The binder covered a surface of an alpha/beta fold hydrolase from Rubrobacteraceae where several helices and loops meet. Aromatic rings, leucines and prolines made up much of this patch, alongside acidic and basic side chains and a stretch of accessible backbone. The binder was a helical minibinder of 78 residues that faced the target mainly with its second and third helices. All structures and changes in binding described here were computed, not measured.

Target sequence: METIWKSERVPGEPGISVNRAGDGPDPVICLHGITAQHRAFTAAARRVGPVRGLAGVDLRGRGDSDKPDSGYGLEAHANDVVRVLDHLGLEQATMAGHSMGAFVAIKTALMFPGRVRALVLLDGGWPRTEVPLQEDMTEEQRREAEAIREGLARAFSRLDMVFETPDDYLNFWFPDQNLTMKDLPPDLADYYRYDLQKVEGGYNPKCSSEAAKQDSPSVTKTSPTIEEMRAVGCPVALVRASEGFFPGSRPLIPDETRDAMAGALDIRAEMVLPGANHYTMMWPPYTRQWDDLLRSDEWYR

Starting binder sequence: SDSAKVVRLVKEAREIVNSSPNLSPEEIEEAYDLAEKALFIMLSSGRFGFDLDKADEEFREAREELKEIVRYLRRISR

Computed backbone of the complex, before any changes:
Amino acid sequence: METIWKSERVPGEPGISVNRAGDGPDPVICLHGITAQHRAFTAAARRVGPVRGLAGVDLRGRGDSDKPDSGYGLEAHANDVVRVLDHLGLEQATMAGHSMGAFVAIKTALMFPGRVRALVLLDGGWPRTEVPLQEDMTEEQRREAEAIREGLARAFSRLDMVFETPDDYLNFWFPDQNLTMKDLPPDLADYYRYDLQKVEGGYNPKCSSEAAKQDSPSVTKTSPTIEEMRAVGCPVALVRASEGFFPGSRPLIPDETRDAMAGALDIRAEMVLPGANHYTMMWPPYTRQWDDLLRSDEWYR
Amino acid sequence: SDSAKVVRLVKEAREIVNSSPNLSPEEIEEAYDLAEKALFIMLSSGRFGFDLDKADEEFREAREELKEIVRYLRRISR
Repeated sequence: METIWKSERVPGEPGISVNRAGDGPDPVICLHGITAQHRAFTAAARRVGPVRGLAGVDLRGRGDSDKPDSGYGLEAHANDVVRVLDHLGLEQATMAGHSMGAFVAIKTALMFPGRVRALVLLDGGWPRTEVPLQEDMTEEQRREAEAIREGLARAFSRLDMVFETPDDYLNFWFPDQNLTMKDLPPDLADYYRYDLQKVEGGYNPKCSSEAAKQDSPSVTKTSPTIEEMRAVGCPVALVRASEGFFPGSRPLIPDETRDAMAGALDIRAEMVLPGANHYTMMWPPYTRQWDDLLRSDEWYR
Repeated sequence: SDSAKVVRLVKEAREIVNSSPNLSPEEIEEAYDLAEKALFIMLSSGRFGFDLDKADEEFREAREELKEIVRYLRRISR
């Protein structure tokens, strides 16, 4: 199946794959989560590409970008984003970031304020919290936190695995479901297929295990503080899933965190996506609730 | 429960698919949205070790039905 994305390579160390949907002169720069790649934005790209265009970045260590052994972290990603802008001939751009990509987008706006026109934060980019309030957690909250930690560890474990077929990769995620790529909607199948590269013995995920390991502190220990976030000078749209990493779990950005963000950032548009979780928010039908934010700059004027 | 949500979404999608031999574009989109929600619940739950109840016969039937619905919708959406 032919993709809507057209790849270009930004030369350098590391080389960065930037992927265009549509050919407009003012694309939105799209930044994916910690073990994902640009095709996480495919649903949005189908609606935004024809009108404005998207440029999906495979962050270093992911997708078709180079995967160095070191040199990760939000500053490194922000520098790569500016290299992408330079390659595309853009003095500035609107940037959309999902999960870790939201933290990258904020960091880019802090380090390079003249290069970021506006931010669309998709369930990410909260300020570095002080000590997590683990002593205030109920036993149920502690169990949920442990389940999240174990689930993330399981997800990261796949990065060192070799899957005999692409369907085996799908069934890693959904054991005993007997799913094949043909059972998925085409864009979702394309996302999982693109996640894989051919290696000896089968297929291996394109996300570097080392990249994910070194970037894990970016959403907790090395993310901007609330005081640092006050220096973001551009308009911000904030999109939150109503649920966290799995159905029924606590949202990643609860109202108290949103209120802190609103005290630091110039939030000009915001929404909560009813029934969406951290992952499903990027796919239909939920994308249709927020992707108009990418189609034009009218939301902050 | 997540299993019950999946079963319900799949039944609703099947009802739309069965409503006409010639679905409108709007009906196809609606059935797709329901099927995709069911898939994403399974995807999200399995991704973090929160397994859906795999022994539940109604869920297993819904899972097989979901695969048939998605395959059908892909075919007629060309």

Each variant was made from the best design so far and compared with it. Substitutions always refer to the binder.

## Variant 1: R47E

R47E, in the second helix, was predicted to diminish binding. The arginine had rested against the target's W173 and Y279, whereas the glutamate could not be placed reliably. Arginine offers aromatic rings a long side chain ending in a flat, positively charged group, and the shorter, negative glutamate was probably a poor replacement. The starting design was retained.

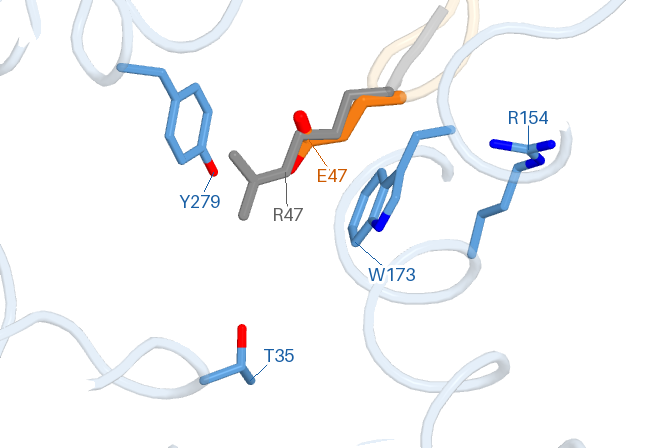
R47E is shown with the old side chain in gray, the new one in orange, and target residues T35, R154, W173 and Y279 in blue. These views use one predicted model apiece and draw its polar contacts as dashes; some don't hold up in repeat predictions, and the text doesn't count them.

## Variant 2: F40M/F48E

F40M/F48E left predicted binding about the same. Within the second helix, F40 had touched the target's L188, T280 and W283, and methionine kept only T280. F48 had lain against target residues G151, L152, F245, F246 and Y279, while glutamate gave up these contacts and sat near the like charge of the target's E150. The contacts did not explain why such losses cost so little, and the pair was not carried forward.

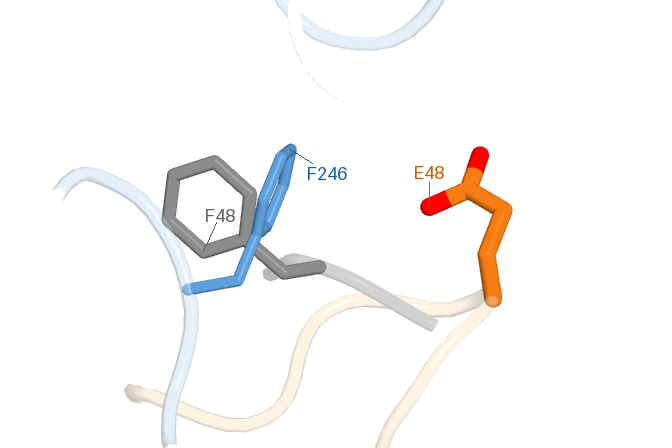
F48E is shown beside the target's F246, with the old binder laid onto the new pose.

## Variant 3: D33W/R74W

The double substitution D33W/R74W was expected to hurt binding. In the second helix, D33 had touched the target's P285 and formed a salt bridge with its R288. In the third, R74 had hydrogen-bonded to the target backbone at M181, K182 and L184 and leaned on P186. Neither tryptophan had a well-defined position. An indole ring can replace neither a negative charge nor arginine's array of hydrogen-bond donors, so either substitution could have been responsible.

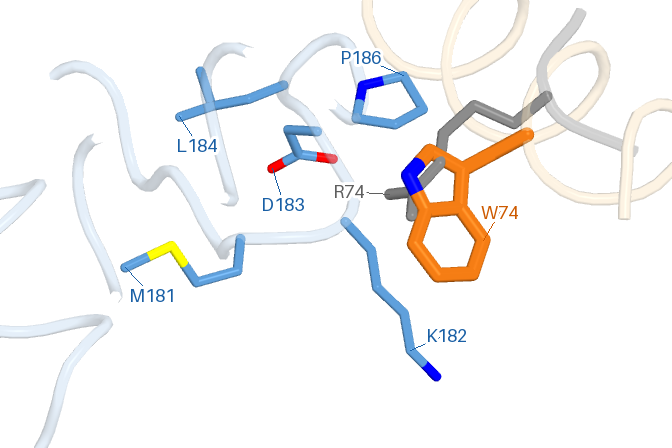
R74W is shown with target residues M181, K182, D183, L184 and P186.

## Variant 4: Y32I/R47M

Together, Y32I and R47M were predicted to diminish binding. Both lay in the second helix, where Y32 had met the target's P185 and R47 its W173 and Y279. The placement of both new side chains was uncertain. Methionine is long but uncharged, so the result was consistent with a preference for arginine at position 47, although the loss of the tyrosine ring could also have accounted for it.

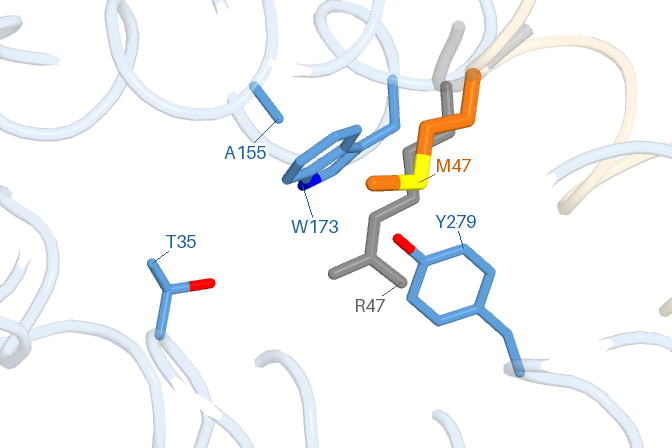
R47M is shown with target residues T35, A155, W173 and Y279.

## Variant 5: K67H

K67H, in the third helix, was expected to hurt binding severely. The lysine had donated a hydrogen bond to the backbone of the target's N178 while lying along L179 and D183. No dependable position emerged for histidine. Being shorter, stiffer and mostly neutral, it probably could neither reach the same backbone nor complement the nearby aspartate.

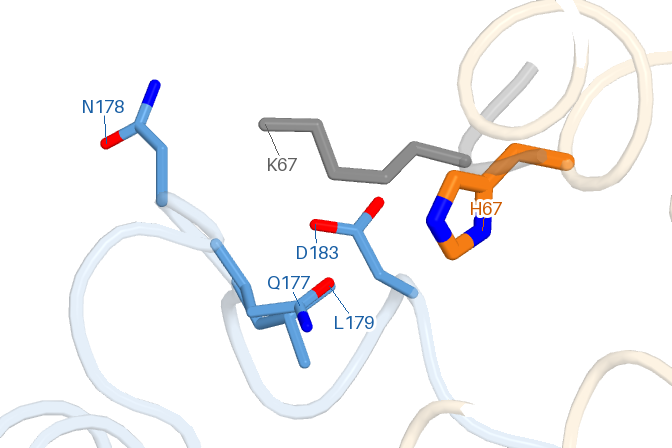
K67H is shown with target residues Q177, N178, L179 and D183.

## Variant 6: L39P/K67H

L39P/K67H was predicted to diminish binding sharply. L39, in the second helix, had made nonpolar contact with the target's L184 and P185, and neither it nor K67 was replaced by a residue with a clear placement. Proline lacks the amide hydrogen that a helix needs and may have distorted this one. However, K67H alone had already carried a large penalty, so the cost of the proline could not be separated.

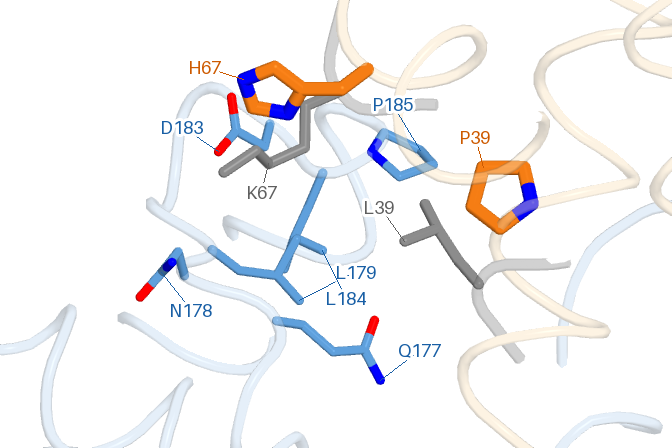
L39P and K67H are shown with target residues Q177, N178, L179, D183, L184 and P185.

## Variant 7: L43I/R63Y

Combining L43I with R63Y was expected to hurt binding. L43, in the second helix, had touched the target's F174. R63, in the third, had hydrogen-bonded to the backbone of the target's D176 and rested against Q177. Neither replacement could be located with confidence. Isoleucine branches close to the backbone and tyrosine carries a rigid ring, so either might have fitted poorly.

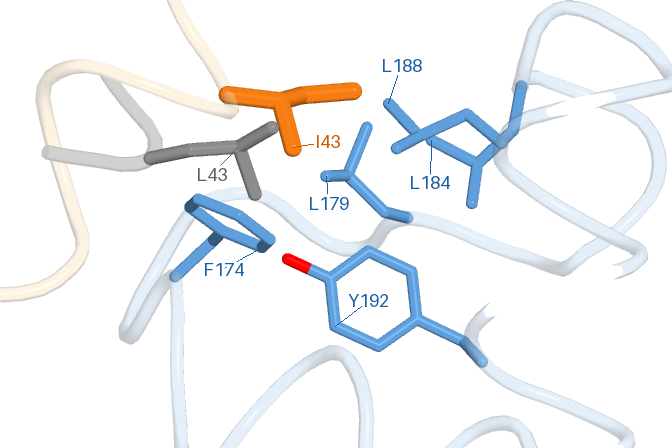
L43I is shown with target residues F174, L179, L184, L188 and Y192.

## Variant 8: L39Q/V70A

Predicted binding was essentially unchanged by L39Q/V70A. Glutamine kept the leucine's contact with the target's P185 and exchanged the one with L184 for a hydrogen bond to the backbone of D183. In the third helix, V70 had touched all three of these residues, but alanine made no lasting contact.

The binder also shifted. Among other changes, its K5 gained a hydrogen bond to the target's Y286, and its E29 lost a salt bridge to the target's R288. Gains and losses may have balanced, and the starting design remained the best so far.

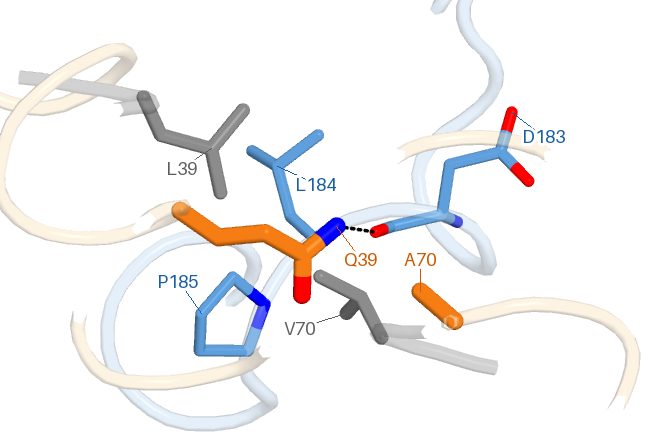
L39Q and V70A are shown with target residues D183, L184 and P185.

## Variant 9: R63Y

On its own, R63Y was predicted to diminish binding. The arginine's contacts with the target's D176 and Q177 gave way to a tyrosine of uncertain position. A bulky ring may have been hard to accommodate beside this polar loop. R63Y was thus enough to account for the result of variant 7, which left the effect of L43I unresolved.

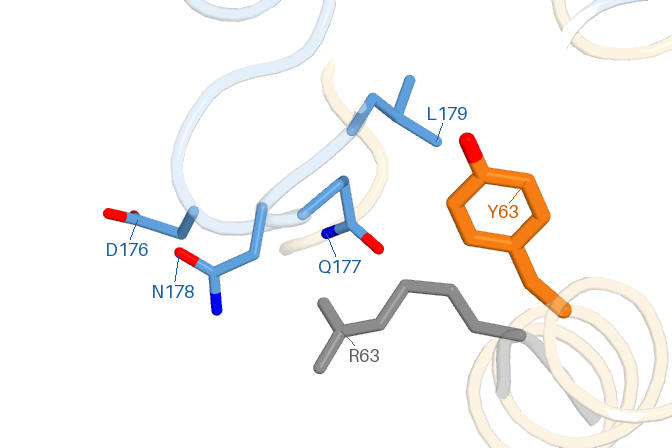
R63Y is shown with target residues D176, Q177, N178 and L179.

## Variant 10: F50V

F50V, in the loop after the second helix, was predicted to boost binding. Valine touched the target's F246, just as phenylalanine had. Elsewhere, the binder's R63 gained a hydrogen bond to the target's Q177, and its K67 lost contact with the target's L179. A smaller, aliphatic side chain may have let the loop settle more easily against F246, though the contacts offered no clear cause. This variant became the best design so far.

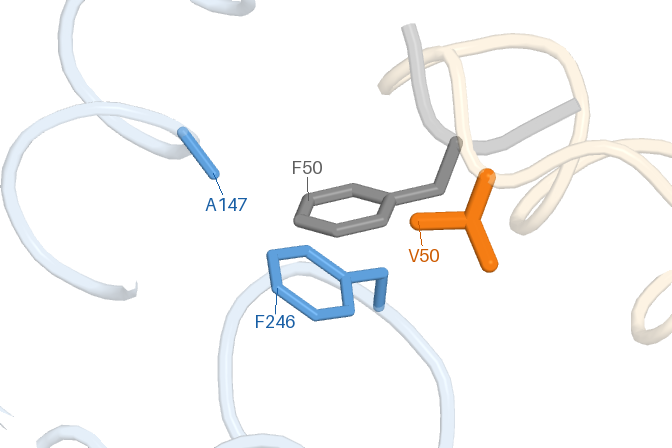
F50V is shown with target residues A147 and F246.

## Variant 11: K67E

K67E was expected to hurt binding greatly. In the F50V design, the lysine had hydrogen-bonded to the target backbone at Q177 and N178 and lain against D183. The glutamate had no reliable placement. A carboxylate cannot donate hydrogen bonds to backbone carbonyls, and it would probably have been repelled by the aspartate. Lysine was retained.

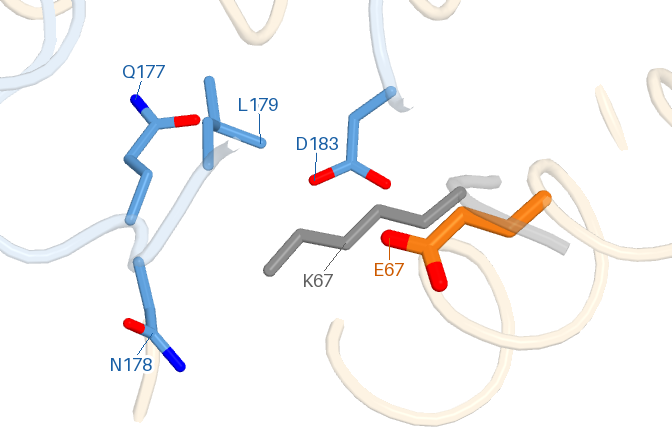
K67E is shown with target residues Q177, N178, L179 and D183.

## Variant 12: E36Y/R78Q

E36Y/R78Q was predicted to boost binding substantially. E36, in the second helix, had touched the target's P185 and P284. Tyrosine kept both contacts and extended to L188 and W283, placing a ring among nonpolar side chains where there had been a charge. The binder's M42, L43 and K67 also gained contacts with the target's F174, W173 and L179, respectively, while its F48 lost touch with the target's L152.

Position 78, at the binder's C terminus, had no stable contact before or after. Tyrosine was therefore the likelier source of the gain, but no variant isolated it. Both substitutions joined F50V in the best design so far.

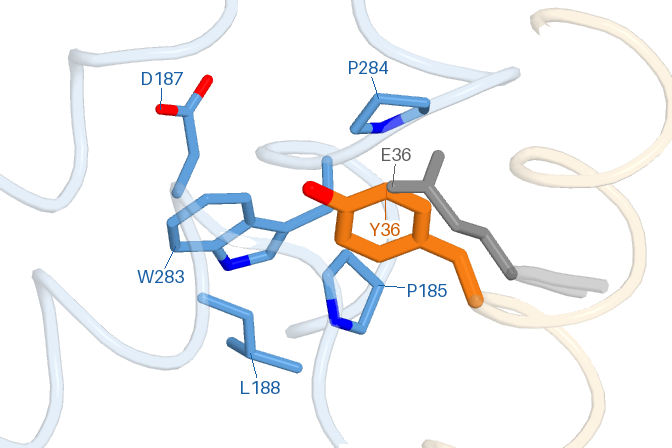
E36Y is shown with target residues P185, D187, L188, W283 and P284.

## Variant 13: V50L

V50L was expected neither to help nor to hurt. Leucine met the target's F246 as valine had, which suggested that this loop position accepted either aliphatic side chain and had little to gain from the extra carbon. Valine was kept.

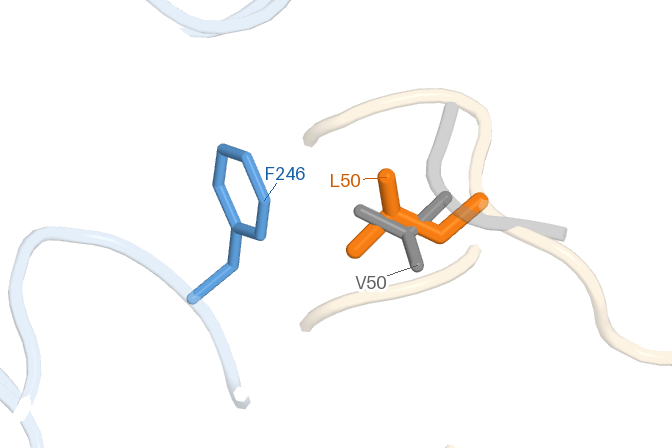
V50L is shown beside the target's F246.

## Variant 14: D33I/K67F

The pair D33I/K67F was predicted to diminish binding by a wide margin. Isoleucine still touched the target's P285 but could not form the salt bridge to R288. Phenylalanine still lay against the target's L179 and D183 but lacked lysine's hydrogen bonds to the backbone. The binder's M42 and L43 also lost contacts. Nonpolar contact apparently could not replace the polar interactions. The earlier K67 variants pointed toward position 67, although D33I may have contributed.

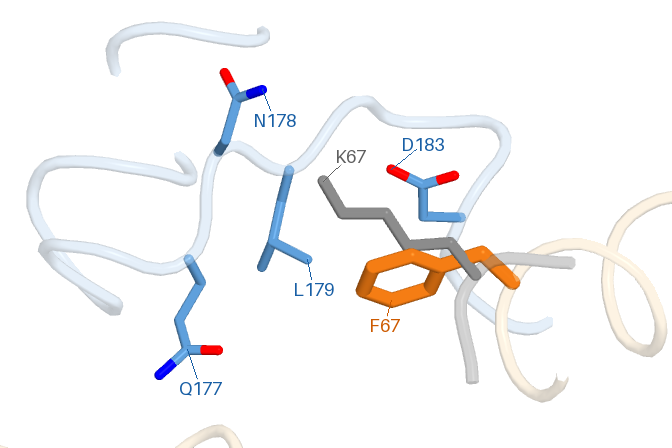
K67F is shown with target residues Q177, N178, L179 and D183.

## Variant 15: R63V

R63V made no appreciable difference to predicted binding. Arginine had hydrogen-bonded to the target's Q177 and to the backbone of D176, whereas valine only grazed Q177. Those bonds thus appeared dispensable, and the penalty for R63Y more plausibly came from adding the ring than from removing the arginine. R63V was not carried forward.

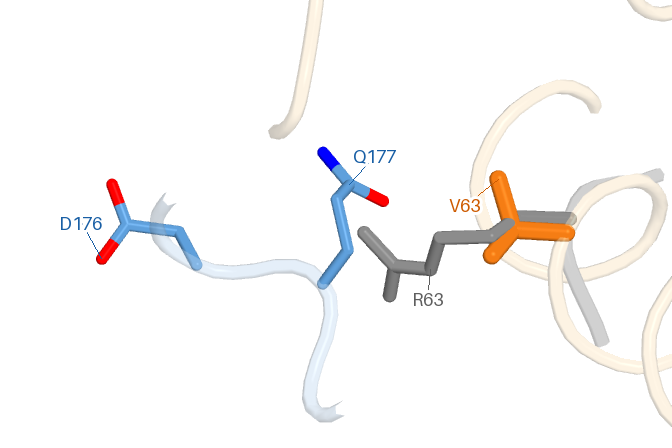
R63V is shown with target residues D176 and Q177.

## The final design and the target's preferences

The best design overall carried E36Y/F50V/R78Q and was predicted to bind far better than the starting design.

Final binder sequence: SDSAKVVRLVKEAREIVNSSPNLSPEEIEEAYDLAYKALFIMLSSGRFGVDLDKADEEFREAREELKEIVRYLRRISQ

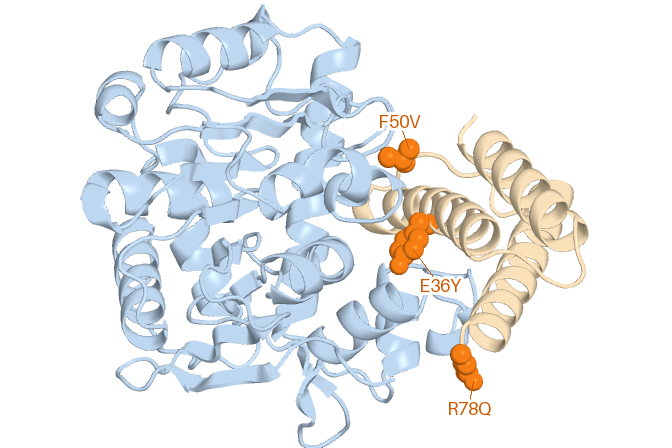
The final complex is shown with the target in pale blue, the binder in pale orange, and the side chains that differ from the start as orange spheres.

The predictions favored a binder whose second helix covered the target's nonpolar patch while its third offered hydrogen bonds to the target backbone. The clearest preference was for lysine at binder position 67, beside the target's N178 and D183. Arginine was favored at position 47, against the target's W173 and Y279, and valine or leucine at position 50, against its F246. Evidence from paired substitutions supported tyrosine at position 36 and, less firmly, keeping the binder's D33 and R74 for their polar contacts.

Binder positions 39, 40, 48 and 70 tolerated the paired changes tried, and position 63 accepted valine, so a contact alone did not make a residue essential. The predictions argued against glutamate at position 47, tyrosine at position 63 and, above all, replacing the long, positively charged side chain at position 67.